Client: The target is a CsbD-like domain-containing protein from Chloroflexota: MNYDILRDKWDQVQGELMKWWERLNDDDLQRIDGSSDELARLLQERYGYSQQEALFQIDEFLEKTEAKLHLLQQQR

The starting antibody Fv, numbered sequentially along each chain, is: VH: QVQLVQSGAEVKKPGSSVKVSCKASGGSFRHSVIIWVRQAPGQGLEWMGRIVPRLGLINYAQKFQGRVTITADKSTTTAYMELSSLRSEDTAVYYCARNDLRKLIGIFEDWGQGTLVTVSS VL: DIQMTQSPSTLSASVGDRVTITCRASQSVRDDLAWYQQKPGKAPKLLIYKASSLQSGVPSRFSGSGSGTEFTLTISSLQPDDFATYYCQQSRTDSLTFGQGTKLEIK

Folding the sequences together gives this model.
């Protein structure tokens, strides 16, 4: 993993962001556009997270969303 | 228990480059935030940059922009800091430090032992 | 980058004294501030995180306070082991800058 995984998977995962973070809206998704930096900044703004907490949230989102996408690819 | 082991001391000539390694063991490199900090003799701690390998995020202190390159190698769980165009004022101890994102503590608990880089003619 | 300014640069004190060190940020870092202690030849050691939370294993005579742009580290009754240099660091942004340090010396 030597690249921004959110950017690589943006088309697959952007629909899941608002389920994970209800305070994000459609304009926020356009600003993020696959940028982990922008997502972290928005999470800090909307939820009052520190940089560390925002990065933790993104890390956990990607772990669970990646596993979900992998599982669906293995099914019919 | 995370351990950060840095490469050994180096003596460099002005105008050359140095690349310091920081090997992490005993924890997940995947979830790491790694910073590089230096300390010139008798001086304070100076943040140089940060890497978040999983997210591909790399940030440099404004002072070092253009001279510092920070990288990571997941397969060897090693981070690197390279400083180019060395001058005598770059003589310092260079530290790496690590935070584990899964702990939710936004601070650096784990520090390497430091690497002395001496720049002299 | 956010500038972190500590005062004083050097502080002389005696065992038993109450000591206060100040850290000021050039813009708000909310409570995303840590304090480190460093002794000669050693890597820094974390003392306080989130402005006021005491790290495990750190003596209760250490305390932190503040938010926004102004923060303090207080040692309520100085001990011989506390003579060291102290640094603040902000973690609000991805530019993780340190203060210039405060050297605490024996009087």
């Amino acid at each position: 993993m030597n690249y921004d995984i959110l950017r690589d998977k943006w088309d697959q995962v952007q629909g899941e962001l608002m389920k994970w973070w209800e305070r994000l809206n459609d304009d926020d998704l356009q600003r993020i556009d696959g940028s982990s930096d922008e997502l972290a900044r928005l999470l800090q703004e909307r939820y009052g997270y520190s940089q560390q907490e925002a990065l933790f949230q993104i890390d956990e989102f990607l772990e669970k969303t990646e596993a979900k996408l992998h599982l669906l690819q293995q099914q019919r | 228990q995370v351990q950060l082991v840095q490469s050994g001391a180096e003596v460099k000539k002005p105008g050359s480059s140095v690349k310091v390694s920081c090997k992490a063991s005993g924890g997940s490199f995947r979830h790491s935030v790694i910073i590089w900090v230096r300390q010139a003799p008798g001086q304070g701690l100076e943040w140089m940059g940060r890497i978040v390998p999983r997210l591909g995020l790399i940030n440099y202190a404004q002072k070092f922009q253009g001279r510092v390159t920070i990288t990571a190698d997941k397969s060897t769980t090693t981070a690197y800091m390279e400083l180019s165009s060395l001058r005598s004022e770059d003589t310092a101890v260079y530290y790496c430090a690590r935070n584990d994102l899964r702990k939710l503590i936004g601070i650096f608990e784990d520090w390497g032992q430091g690497t002395l880089v001496t720049v002299s003619s | 980058d956010i500038q972190m300014t500590q005062s004083p640069s050097t502080l002389s004190a005696s065992v038993g004294d109450r000591v206060t060190i100040t850290c000021r940020a050039s813009q708000s870092v909310r409570d995303d501030l840590a304090w480190y202690q460093q002794k000669p030849g050693k890597a820094p050691k974390l003392l306080i995180y989130k402005a006021s939370s005491l790290q495990s294993g750190v003596p209760s005579r250490f305390s932190g306070s503040g938010s926004g742009t102004e923060f303090t580290l207080t040692i309520s009754s100085l001990q011989p082991d506390d003579f060291a240099t102290y640094y603040c660091q902000q973690s609000r942004t991805d530019s993780l800058t340190f203060g210039q340090g405060t050297k605490l010396e024996i009087k």

Consultant: Every structure and binding effect here is a prediction, not a measurement.

Client: What does H:H31K do?

Consultant: The histidine, in CDR-H1, hydrogen-bonds to target D59 and rests against E63. Predicted affinity is higher with lysine, which forms salt bridges to both and probably suits this acidic patch better. This mutant becomes the parent.

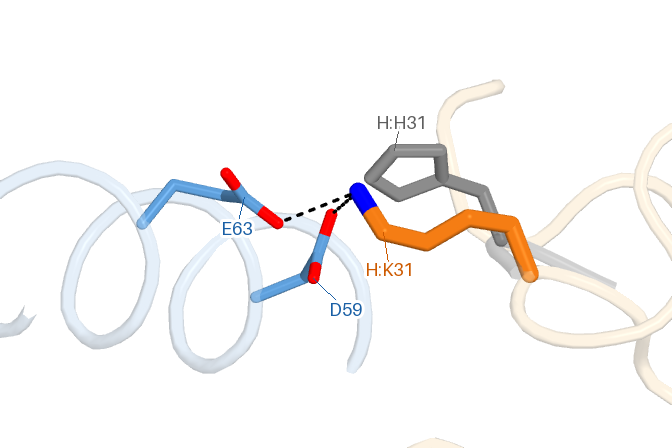
H:H31K beside target D59 and E63, with the old side chain gray, the new one orange and target residues blue. The close-ups each come from a single predicted structure, whose polar contacts are dashed; some don't hold up in repeat predictions, and the text doesn't count them.

Client: What about H:L57D+H:N59S?

Consultant: In CDR-H2, H:L57 lies against target S36 and D37, while H:N59 grazes D37 and R41. Predicted affinity is far lower, and no reliable binding mode emerges. The aspartate may repel D37, but either replacement could be responsible.

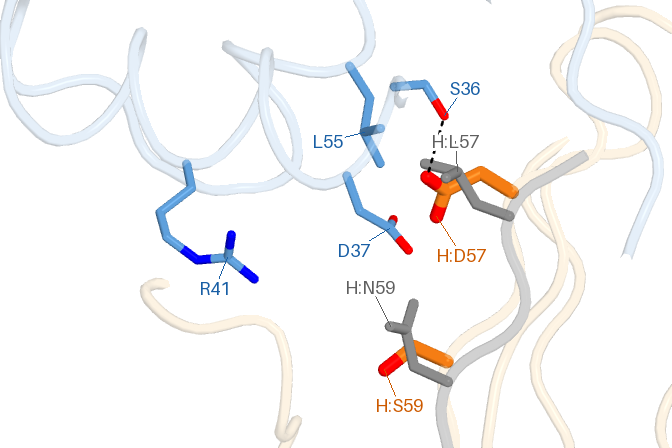
H:L57D+H:N59S with target S36, D37 and R41.

Client: And H:R50H+L:R92S?

Consultant: H:R50 hydrogen-bonds to target Q51. L:R92, in CDR-L3, bonds to Q44, G48, Y49 and Q51, always through a backbone on at least one side. The pair has much lower predicted affinity and an uncertain placement. Shortening both arginines plausibly weakens the hold around Q51.

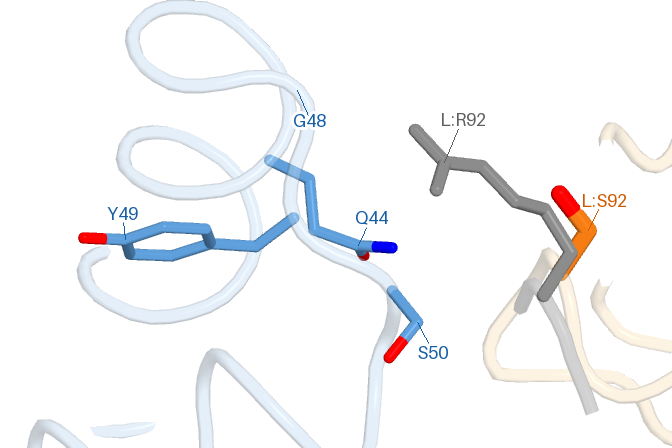
L:R92S overlaid on the parent's pose, with target Q44, G48, Y49 and S50.

Client: How does H:N59Q+H:L101F fare?

Consultant: H:N59 makes only glancing contact, while H:L101, in CDR-H3, sits against target L55 and D59. Predicted affinity falls sharply. The phenylalanine also reaches target F56, but the glutamine finds no lasting partner and H:R50 loses Q51. Extra bulk at either site may displace neighbors.

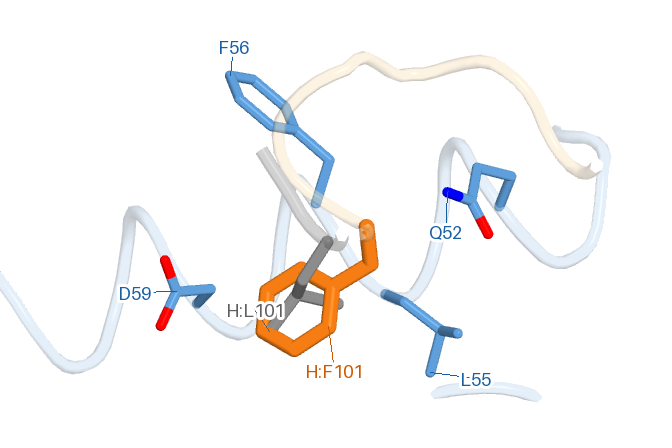
H:L101F with target L55, F56 and D59.

Client: What happens with L:R92Y?

Consultant: The arginine bonds along the target's G48 loop and to Q44 and Q51. Predicted affinity is about the same, so the parent stays. Tyrosine keeps the backbone bonds to Q44 and Q51 and trades those to G48 and Y49 for packing on S50. The charge appears dispensable.

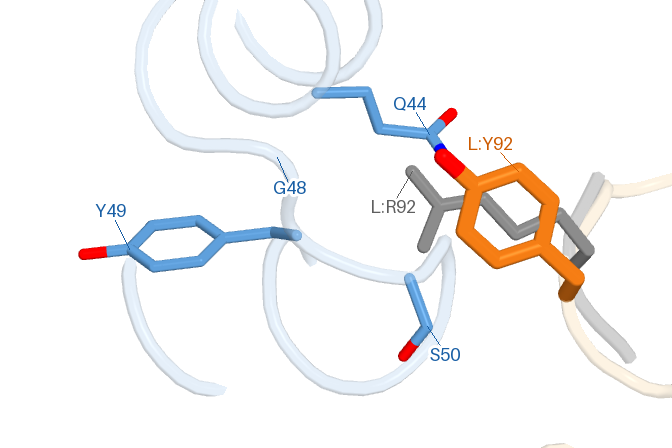
L:R92Y with target Q44, G48, Y49 and S50.

Client: What of H:L55I+H:I105M+L:D94N?

Consultant: H:L55 leans on target I58, and H:I105 brushes Q52. L:D94 touches Q51 and pairs with R41, though close to acidic D37. Together the replacements give far lower predicted affinity. The heavy-chain sites keep their contacts, while the asparagine hydrogen-bonds to Q51 but gives up the R41 salt bridge. That loss may matter, as may H:R50 no longer bonding to Q51.

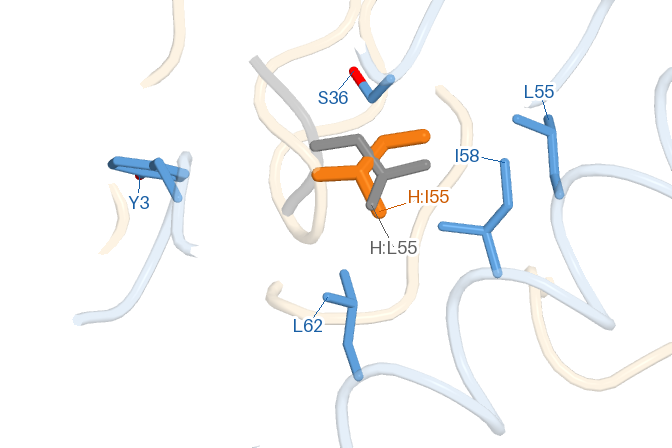
H:L55I with target S36, L55, I58 and L62.

Client: And H:L55R+H:N59D+H:L104K?

Consultant: The leucines cover target I58 and F56 respectively, and H:N59 sits near D37 and R41. Predicted affinity is much lower, with no dependable pose. Charges against hydrophobic residues could be costly, as could an acid near D37.

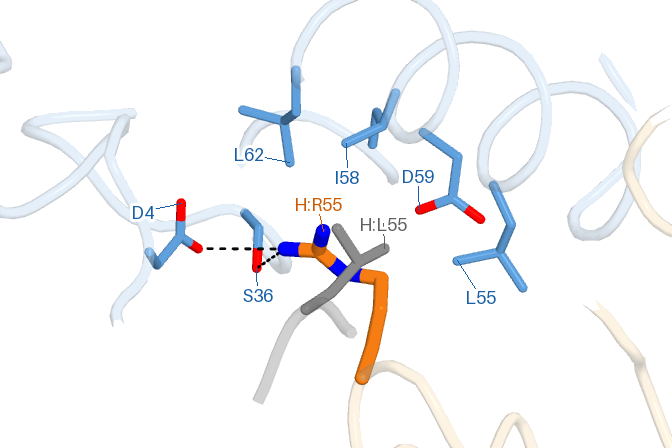
H:L55R with target L55, I58, D59 and L62.

Client: What does H:N59Y do alone?

Consultant: The asparagine only skims target D37 and R41. With tyrosine, predicted affinity drops steeply. The ring makes no stable target contact, and H:R54 leaves L62. The contacts explain little, but every mutant altering H:N59 so far has fared poorly, so asparagine may support the local structure.

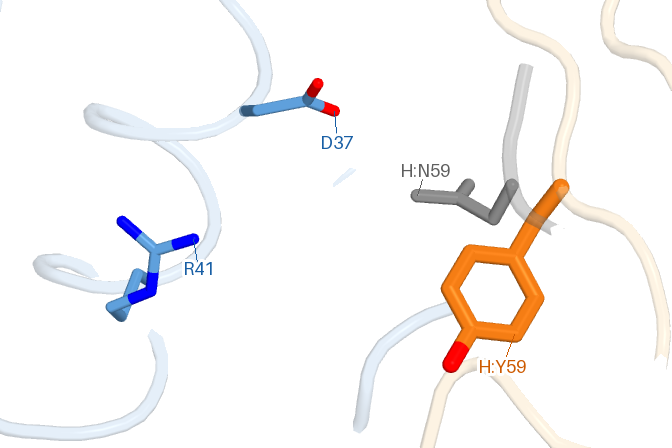
H:N59Y with target D37 and R41.

Client: And L:R92S alone?

Consultant: Again the arginine starts out bonded to target Q44, G48, Y49 and Q51. Predicted affinity is far lower. Serine loses those bonds and hardly reaches Q51. Since tyrosine is tolerated, a large side chain probably holds the backbone in place. This replacement could by itself account for the drop with H:R50H+L:R92S.

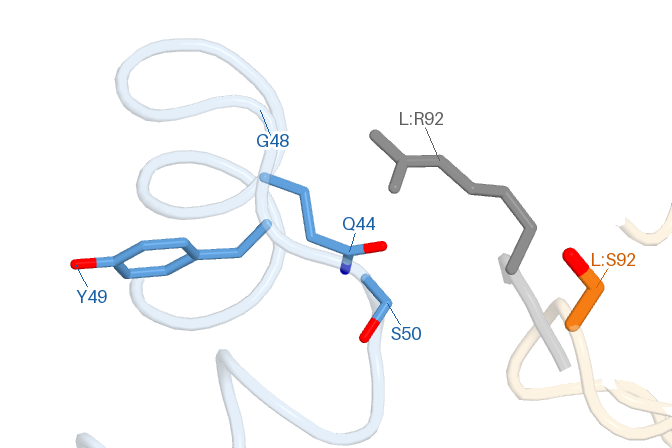
L:R92S with target Q44, G48, Y49 and S50.

Client: How about H:L104P+H:I107G?

Consultant: Both are in CDR-H3, where H:L104 touches target F56 and H:I107 has no consistent target contact. This mutant has higher predicted affinity and becomes the parent. Proline nestles against Q52, E53 and F56, while glycine stays clear of the target. H:R102 also reaches F56, and H:L55 leaves I58 and gains a backbone bond to I5. A reshaped loop may seat the antibody better.

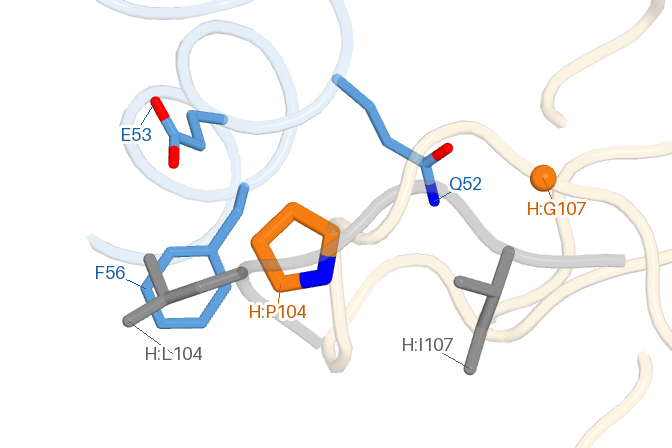
H:L104P+H:I107G with target Q52, E53 and F56.

Client: What comes of H:L55F+H:I58T+H:R102E?

Consultant: H:L55 now contacts target I5 and L55, and H:I58 touches N2. H:R102 lies on F56 and forms salt bridges with D59 and E60. Predicted affinity is lower. Phenylalanine packs more widely but loses the I5 backbone bond, threonine lets go of N2, and glutamate faces acidic D59 and E60. Repulsion is a likely contributor, though it is not isolated.

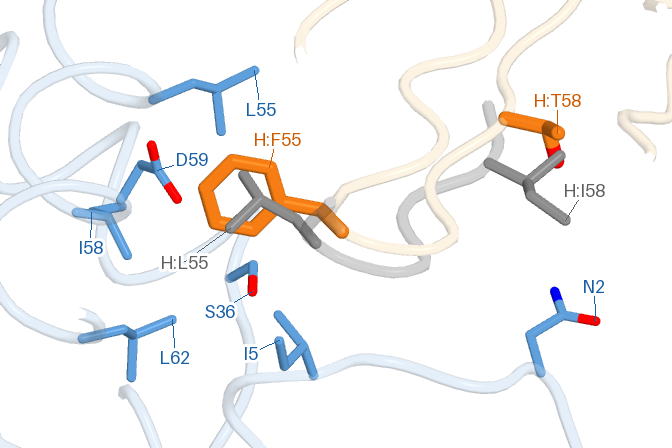
H:L55F+H:I58T with target N2, I5, L55, I58 and D59.

Client: And H:P104L, keeping H:G107?

Consultant: The proline contacts target Q52, E53 and F56. Restoring leucine lowers predicted affinity. It touches the same residues, but H:V33 loses Q52 and H:R50 loses Q51. Proline itself therefore seems useful, probably by constraining the loop.

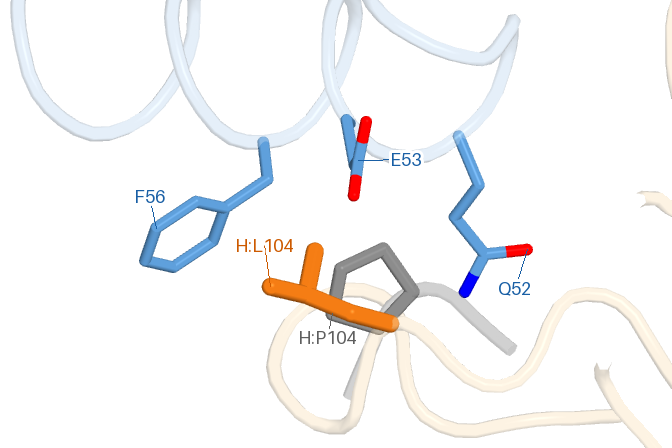
H:P104L with target Q52, E53 and F56.

Client: What about H:R30H+H:I105P+L:D32E?

Consultant: H:R30 pairs with target E63, H:I105 has no regular partner, and L:D32 rests on S50. Predicted affinity is much lower. The new proline touches E53 and the glutamate hydrogen-bonds to S50, but histidine loses E63, and H:R54 loses its salt bridges to E63 and E66. Adjacent prolines might distort CDR-H3, though no single cause can be assigned.

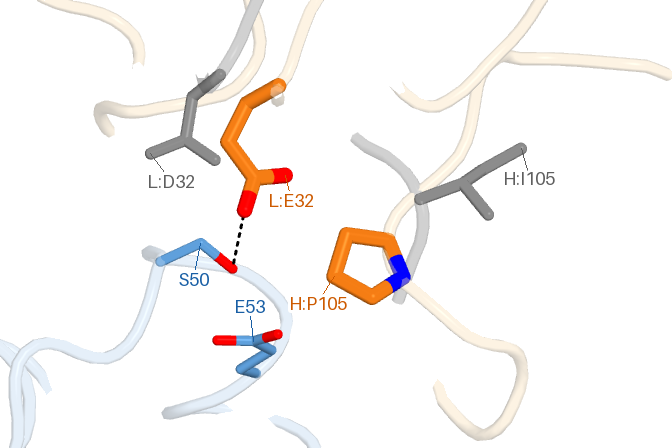
L:D32E+H:I105P with target S50 and E53.

Client: How does H:L55S fare?

Consultant: The leucine packs against target L55 and bonds to I5 through its backbone. Serine brings lower predicted affinity. It hydrogen-bonds to target D59 instead, while H:K31 loses D59 and H:R30 loses E63. Removing hydrophobic bulk probably lets the antibody shift.

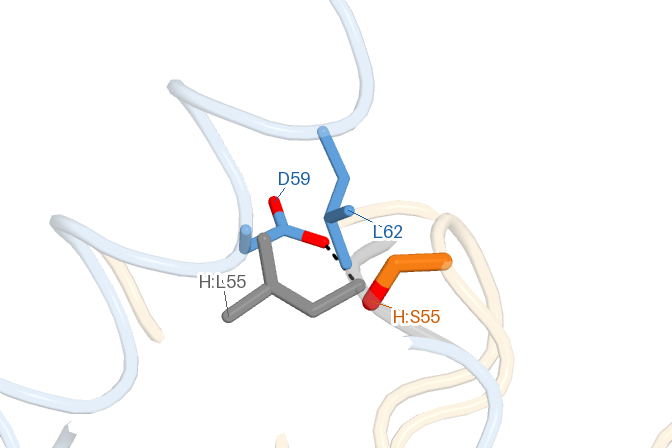
H:L55S with target D59 and L62, the parent overlaid on the mutant's pose.

Client: And H:G56P+L:R92Y+L:L96I?

Consultant: H:G56 just brushes target Y3 and D4, L:R92 bonds to Q44 and Y49, and L:L96 has no persistent target contact. Predicted affinity is higher, making this the parent. Proline packs on Y3, while tyrosine packs on Q44 and S50 and makes backbone bonds to Q44 and Q51. Isoleucine stays off the target. L:R92Y was neutral in an earlier parent, so proline may contribute, but the credit cannot be divided.

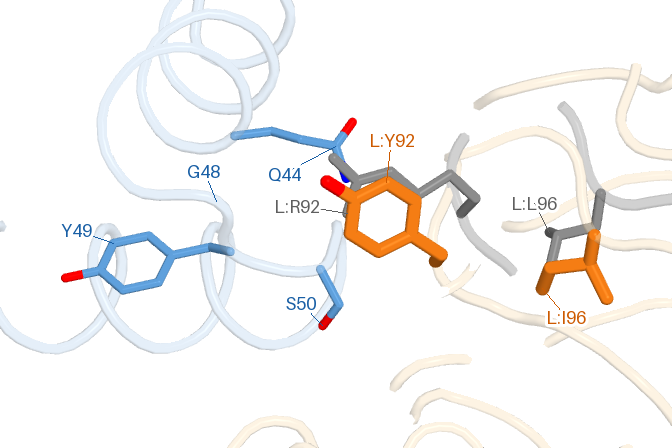
L:R92Y+L:L96I with target Q44, G48, Y49 and S50.

Client: What does H:R30K do?

Consultant: The arginine forms a salt bridge with target E63. Predicted affinity is essentially unchanged, and the parent stays. Lysine holds no steady contact, so that bridge seems to add little, perhaps because H:K31 and H:R54 already engage E63.

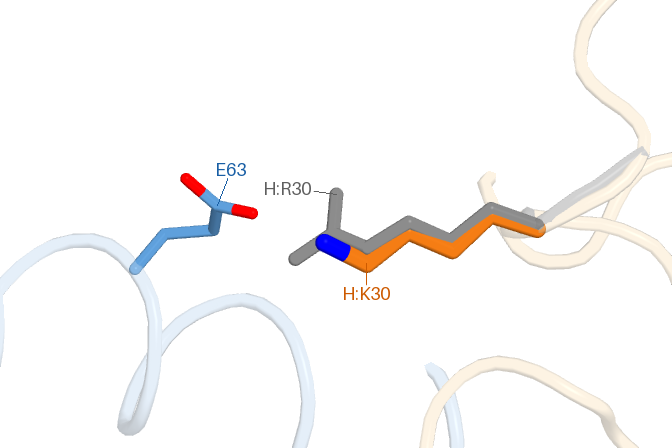
H:R30K with target E63.

Client: Which design is best overall?

Consultant: The one carrying H:H31K+H:G56P+H:L104P+H:I107G+L:R92Y+L:L96I, with a confidently modelled interface and far higher predicted affinity than the start. Its sequence is: VH: QVQLVQSGAEVKKPGSSVKVSCKASGGSFRKSVIIWVRQAPGQGLEWMGRIVPRLPLINYAQKFQGRVTITADKSTTTAYMELSSLRSEDTAVYYCARNDLRKPIGGFEDWGQGTLVTVSS VL: DIQMTQSPSTLSASVGDRVTITCRASQSVRDDLAWYQQKPGKAPKLLIYKASSLQSGVPSRFSGSGSGTEFTLTISSLQPDDFATYYCQQSYTDSITFGQGTKLEIK

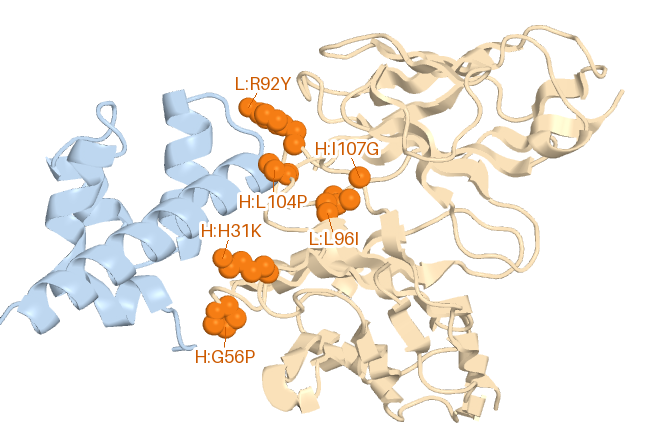
The final complex, with the target pale blue, the binder pale orange and side chains that differ from the start as orange spheres.

Client: What does this target want from a binder?

Consultant: The predictions favor positive side chains facing target D59, E63 and E66, supplied by H:K31 and H:R54. They favor nonpolar packing on target L55 and F56, through H:L101 and H:P104, with proline preferred to leucine at the latter site. L:92 needs a large residue, arginine or tyrosine, to hold backbone bonds around target Q44 and Q51. In CDR-H2, H:L55 and H:N59 are best kept, while the case for H:P56 against target Y3 rests on a combined mutant.

The predictions argue against serine at H:55 or L:92 and tyrosine at H:59. More tentatively, they discourage adding acids near target D37, D59 or E60, putting charges against its hydrophobic residues, and giving up the salt bridge from L:D94 to target R41.